# Side-chain swaps in a nanobody designed against a thioredoxin domain-containing protein

Target, a thioredoxin domain-containing protein from a Flavobacteriales bacterium: MNDRKTHPKLNYINIFLVTLHMGLPIITKIENRKQFQQYLETNPGVFVVKFGAPWCAPCKVIEDKVHDYFDAMPDNVQCANINIDECLDVYGFLKTKKMIKGIPALLAYFQGNEHYIPDEFIDGTKDEDLKHFFTAVLEEAQG

Starting nanobody, numbered sequentially rather than by an antibody scheme: DVQLVESGGGLVQPGGSLRLSCAASESKISKYVMAWYRQGPGEQRELVAVISKHRITDYADSVKGRFTISRDNAKNMVYLLMSNLRPEDTAVYYCNRGKGGPWGQGTQVTVSS

Structure prediction before any mutation:
Amino acid sequence: MNDRKTHPKLNYINIFLVTLHMGLPIITKIENRKQFQQYLETNPGVFVVKFGAPWCAPCKVIEDKVHDYFDAMPDNVQCANINIDECLDVYGFLKTKKMIKGIPALLAYFQGNEHYIPDEFIDGTKDEDLKHFFTAVLEEAQG
Amino acid sequence: DVQLVESGGGLVQPGGSLRLSCAASESKISKYVMAWYRQGPGEQRELVAVISKHRITDYADSVKGRFTISRDNAKNMVYLLMSNLRPEDTAVYYCNRGKGGPWGQGTQVTVSS
């Protein structure tokens, strides 16, 4: 834990630069709750989903950072970047269950968790929350 | 793998209460969503209750208002408090972070007059 701060470049990039990545393609559309459930059931290690929209100004604040995190994930992390306007069934369900308060939102499901309550989540745009979230994802993916 | 040991089951009369415990011996469970499942005679294993690391919970409809899932992350424990037990609650109860990991032996709960 303490040794992570000895890498002087970008904190999350230091984790990246130690490993060579050929990550999974980023999912951009989840049709319905059945397909969402299938992603949980076939989870290769961690399933990460971001909910946002093109009209959402706070979403734009983190867009590039999240994309960089997603691009650096190992093969056992399946990432999804979902426009809520194209994902009404899943977004509506999660909002009704209070898993999502608004956008942008990030949820992470660890392999074995096939329930809609996530293992990790954030809503908002704070850099420290993004860092903690993706650190938890990467630690789980690496074992 | 996480090794989980269930305990606290027993024979109880209808309307009675039991508290099940789930102990993890090798790995911290504090970062995971944890769940209780049960399997009745000749039945498939079914989800009973779920708790996140932030203590967000959900329950099967059949146990809402009667069962309470909780966790003590410092002790690496998950609990299921079962109240107002019914004969249909008779099952072997298991805890797990999902169906992906190995199942323990479970703990038998028998509700009988």

All structures and binding effects here are computed, and only experiments could confirm them.

Trial 1. K28R is predicted to leave binding essentially unchanged. Neither lysine nor arginine at this CDR1 position makes a lasting contact with the target, and the positive charge is conserved. The starting design remains the baseline.

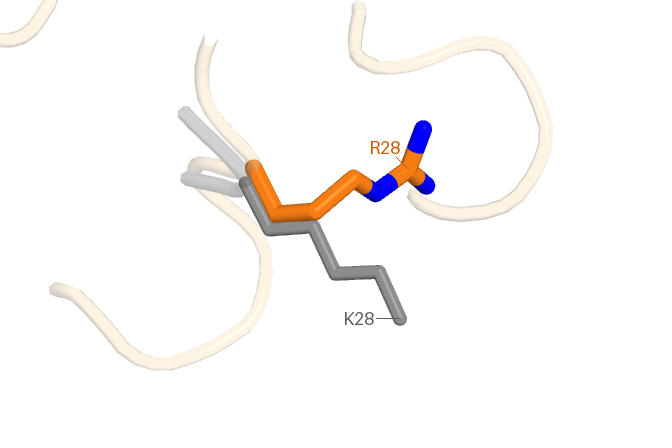
Binder position 28 in K28R, with the old side chain gray, the new one orange, and no target residue (blue in other close-ups) near enough to draw. In every panel, a dashed line is a polar contact in that particular model; the description keeps to bonds found in a majority of the models.

Trial 2. K53G, in CDR2, is computed to be favorable and joins the baseline. Lys53 lies against target Glu120 and forms a salt bridge with it, whereas glycine makes no stable contact, so its own contacts do not explain the gain. Glycine may let the loop settle differently: binder His54 now hydrogen-bonds to Glu120.

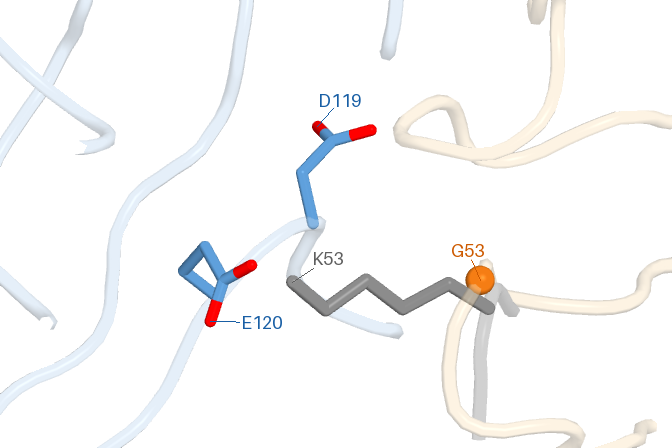
The K53G swap beside target Asp119 and Glu120.

Trial 3. With H54Y, the nanobody is predicted to bind more tightly, and the swap is kept. Like histidine, Tyr54 in CDR2 hydrogen-bonds to target Glu120 and rests against Phe121, but it also packs against Glu120. The larger ring probably covers more surface while preserving the polar link.

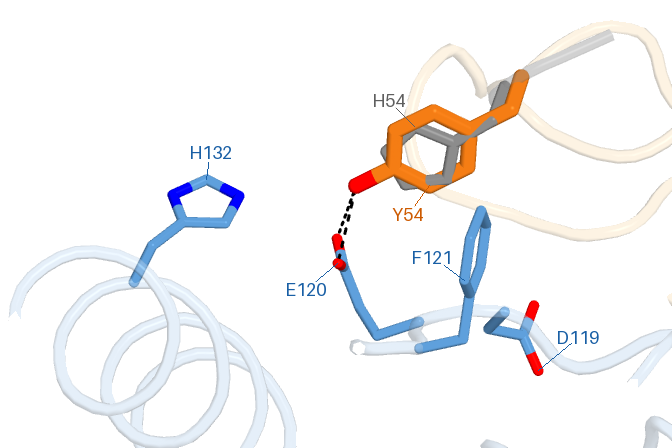
The H54Y swap with target Asp119, Glu120, Phe121 and His132.

Trial 4. Y32L, in CDR1, is predicted to impair binding and is dropped. Tyr32 contacts target Phe110 and Glu140 and hydrogen-bonds to the latter; leucine, lacking a hydroxyl, reaches only Phe110. Binder Lys31 also leaves Phe110, and Lys31 and Arg97 lose their salt bridges to Glu140, suggesting that the tyrosine organizes this patch.

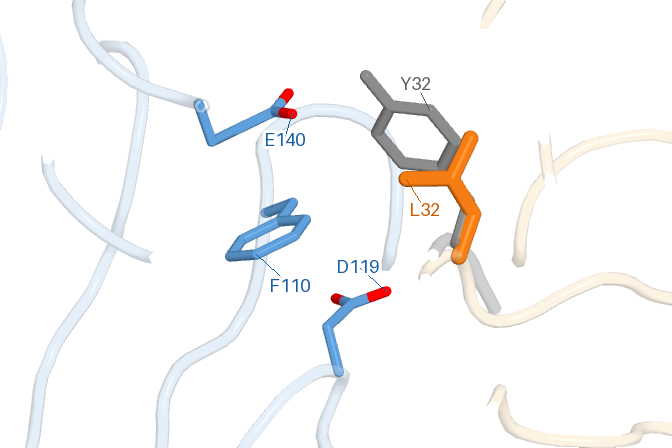
The Y32L swap with target Phe110, Asp119 and Glu140.

Trial 5. D58Y is computed to be unfavorable, so the baseline stands. Asp58 in CDR2 touches and hydrogen-bonds to target His115 and Tyr116. Tyrosine stays against both residues without the hydrogen bonds, and added bulk apparently cannot replace a well-placed carboxylate.

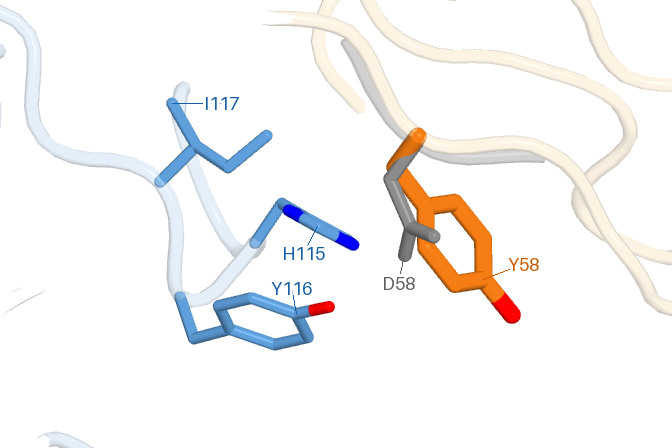
The D58Y swap with target His115, Tyr116 and Ile117.

Trial 6. S52L makes the nanobody far less likely to bind, by the model, and is discarded. Ser52 in CDR2 only grazes target Ile117 and Pro118. The leucine variant cannot be placed reliably on the target, so its contacts are unknown; there may be too little room for a larger side chain.

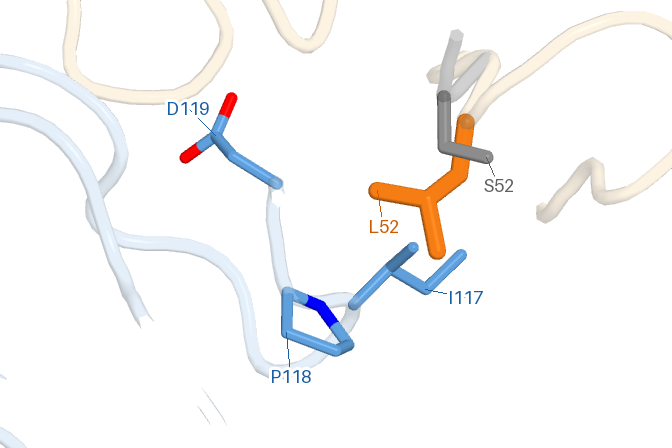
The S52L variant laid onto the earlier design's pose, with target Ile117, Pro118 and Asp119.

Trial 7. D58P is predicted to impair binding severely and is not kept. No dependable complex emerges. Proline cannot reproduce the aspartate's hydrogen bonds to target His115 and Tyr116, and its constrained backbone may also distort the binder, which could explain why it fares worse than tyrosine.

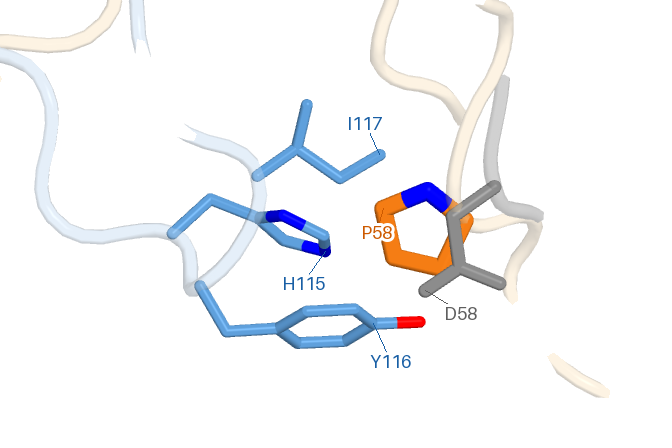
The D58P variant laid onto the earlier design's pose, with target His115, Tyr116 and Ile117.

Trial 8. The V50I variant is predicted to bind more weakly, and valine stays. Either residue at this CDR2 position sits against target His115, so the contacts do not account for the difference. The extra carbon may crowd an already close fit.

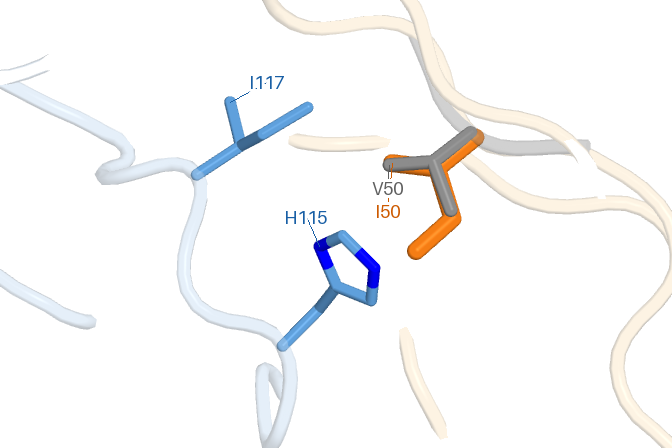
The V50I swap with target His115 and Ile117.

Trial 9. Y54A is computed to be unfavorable and is set aside. Alanine is too short to sustain the tyrosine's hydrogen bond to target Glu120 or its packing against Glu120 and Phe121. This supports a direct contribution from the Tyr54 side chain.

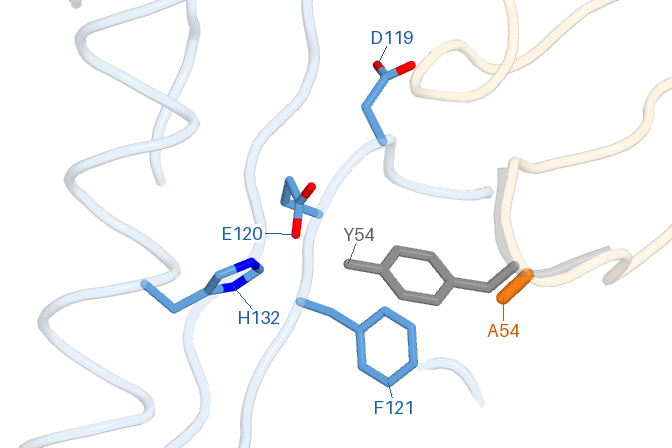
The Y54A swap with target Asp119, Glu120, Phe121 and His132.

Trial 10. With Y54D, the nanobody is predicted to bind much more weakly, so tyrosine remains. Aspartate, like alanine, gives up the contacts with target Glu120 and Phe121. It also brings a negative charge near target Asp119 and Glu120, and repulsion plausibly accounts for the larger penalty.

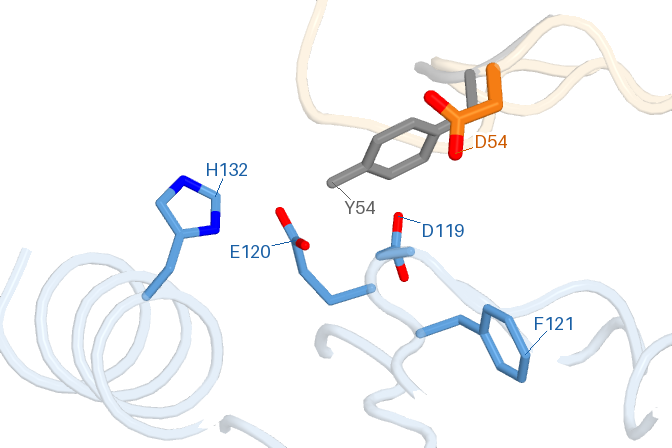
The Y54D swap with target Asp119, Glu120, Phe121 and His132.

Trial 11. G98S, in CDR3, is computed to be roughly neutral, leaving the baseline as it is. Glycine brushes target Gly112 and Asn113, while serine sits more firmly against Gly112. Binder Lys99, however, loses its backbone-to-backbone hydrogen bond with Gly112, and the gain and loss may cancel.

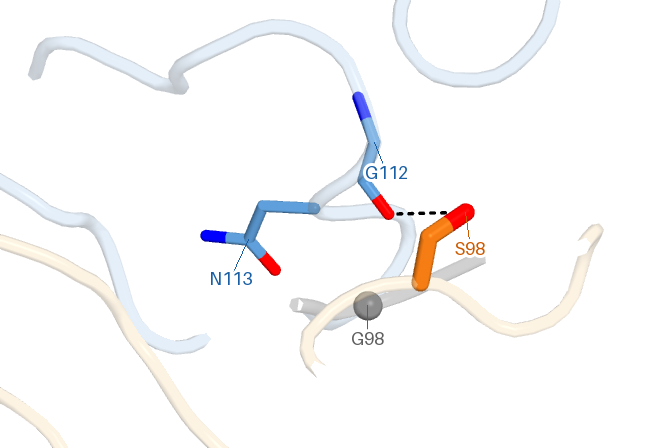
The G98S swap with target Gly112 and Asn113.

Trial 12. G98P is predicted to improve binding and enters the baseline. Proline makes only glancing contact with target Gln111, but the surrounding interface rearranges. The backbone hydrogen bond from binder Lys99 shifts from target Gly112 to Gln111, binder Asn96 hydrogen-bonds to the Gly112 backbone, and framework Leu47 meets target His115. In exchange, binder Asp58 stops packing against target Tyr116, and binder Arg97 loses its salt bridge to Glu140. Proline probably helps by holding CDR3 in a suitable shape.

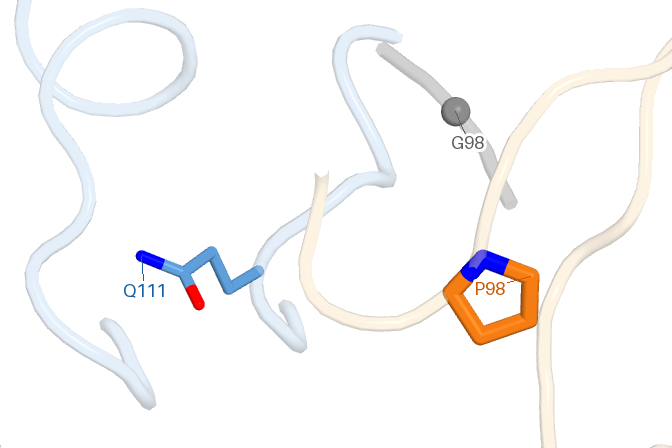
The G98P swap near target Gln111, with the old binder laid onto the new pose.

Trial 13. Y32P is computed to be strongly unfavorable and is rejected. Like leucine, proline keeps contact with target Phe110 but not Glu140. Binder Lys31 loses both residues, and Leu47 leaves target His115. Binder Lys28 reaches target Glu139, and the Asp58–Tyr116 packing and Arg97–Glu140 salt bridge return, without making up the deficit. Besides removing the hydroxyl, proline may bend CDR1 out of position.

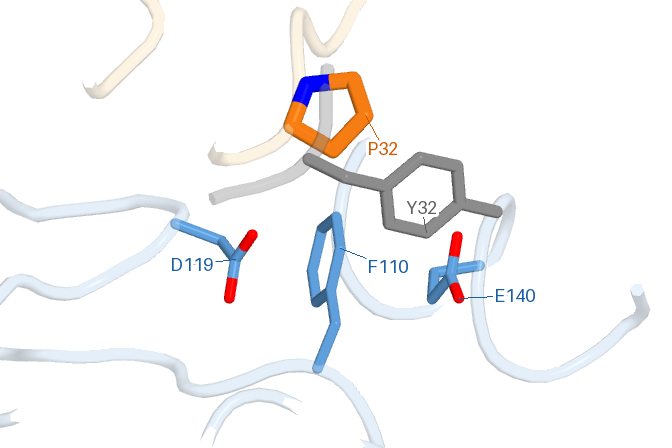
The Y32P swap with target Phe110, Asp119 and Glu140.

Trial 14. I56N, in CDR2, leaves the nanobody much less likely to bind, by the model, and is not carried forward. Asparagine still touches target Ile117, but a polar amide is presumably a poor partner for that hydrophobic side chain. Binder Tyr54 loses its hold on target Glu120 and Leu47 separates from His115, despite a new salt bridge between binder Arg97 and target Asp119.

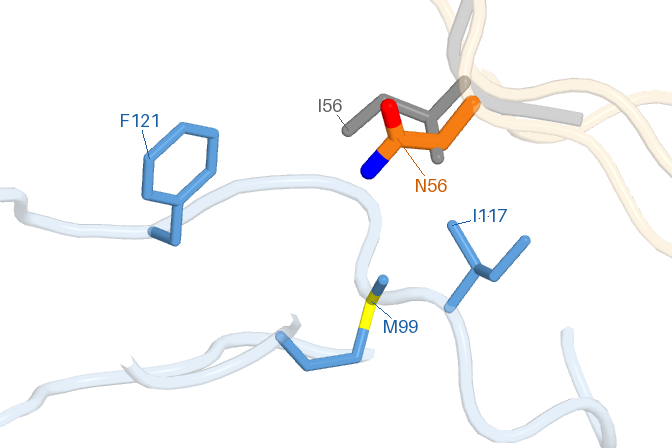
The I56N swap with target Met99, Ile117 and Phe121.

Trial 15. V33Y, in CDR1, is predicted to impair binding greatly, and valine is retained. Val33 nestles against target Asn113, Ile117 and Asp119. Tyrosine preserves the Asn113 contact and a backbone hydrogen bond to Asp119, but trades packing against Ile117 and Asp119 for His115. Binder Asp58 regains packing against target Tyr116, while Asn96 loses its hydrogen bond to Gly112. The ring seems too large for the valine's site.

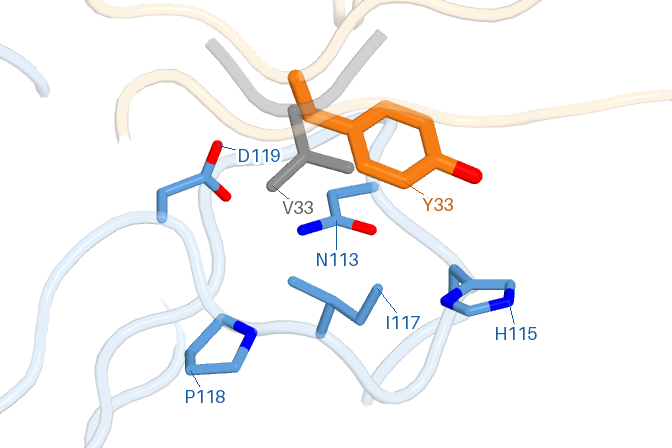
The V33Y swap with target Asn113, His115, Ile117, Pro118 and Asp119.

Trial 16. Y54R is computed to be highly unfavorable, and the baseline is unchanged. Arginine forms a salt bridge with target Glu120, hydrogen-bonds to the Phe121 backbone and lies against Phe121, although the tyrosine's packing against Glu120 is gone. These contacts do not explain so large a loss. Ordering a flexible, charged side chain and stripping its water may cost more than the salt bridge returns.

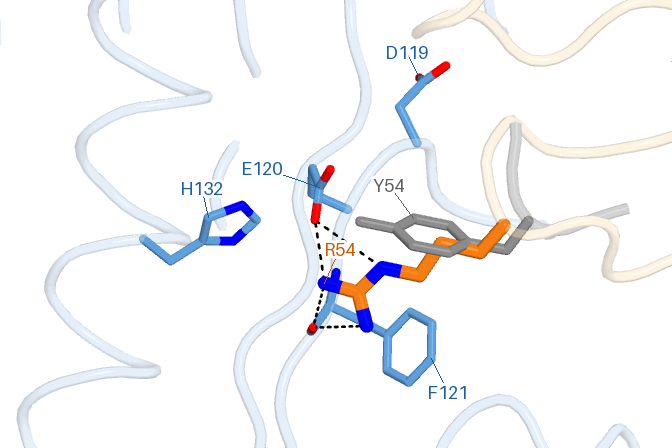
The Y54R swap with target Asp119, Glu120, Phe121 and His132.

The best design combines K53G, H54Y and G98P. It is predicted to bind much more tightly than the starting nanobody, with a confidently modelled interface.

Final sequence: DVQLVESGGGLVQPGGSLRLSCAASESKISKYVMAWYRQGPGEQRELVAVISGYRITDYADSVKGRFTISRDNAKNMVYLLMSNLRPEDTAVYYCNRPKGGPWGQGTQVTVSS

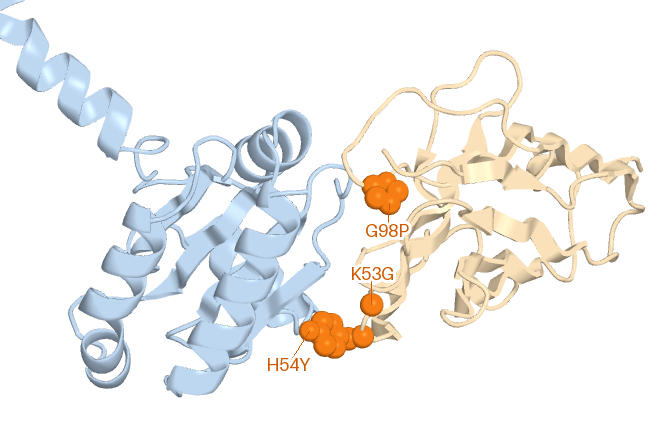
The final complex, with the target pale blue, the binder pale orange and the side chains that differ from the start as orange spheres.

The predictions favor a binder that fits closely along target residues Phe110 to Phe121 and also engages Glu140. In CDR1, they favor tyrosine at position 32, linking target Phe110 and Glu140 with support from binder Lys31, and a compact valine at 33 against target Asn113, Ile117 and Asp119.

In CDR2, the preferred residues are valine at 50 and isoleucine at 56 against target His115 and Ile117, a small serine at 52, and glycine at 53. Position 54 does best with a neutral aromatic side chain that can hydrogen-bond to target Glu120 and cover Phe121, while position 58 favors aspartate for hydrogen bonds to His115 and Tyr116. In CDR3, proline is favored at 98, with binder Asn96 and Lys99 bonding to the target backbone at Gly112 and Gln111, and Lys99 also pairing with Glu140.

The model disfavors added bulk at binder positions 33, 50, 52 and 58, a polar amide at 56, truncation or charge of either sign at 54, leucine at 32, and proline at 32 or 58. Salt bridges alone are a poor guide here: predicted binding improves when Lys53's is removed and worsens when Arg54 adds one.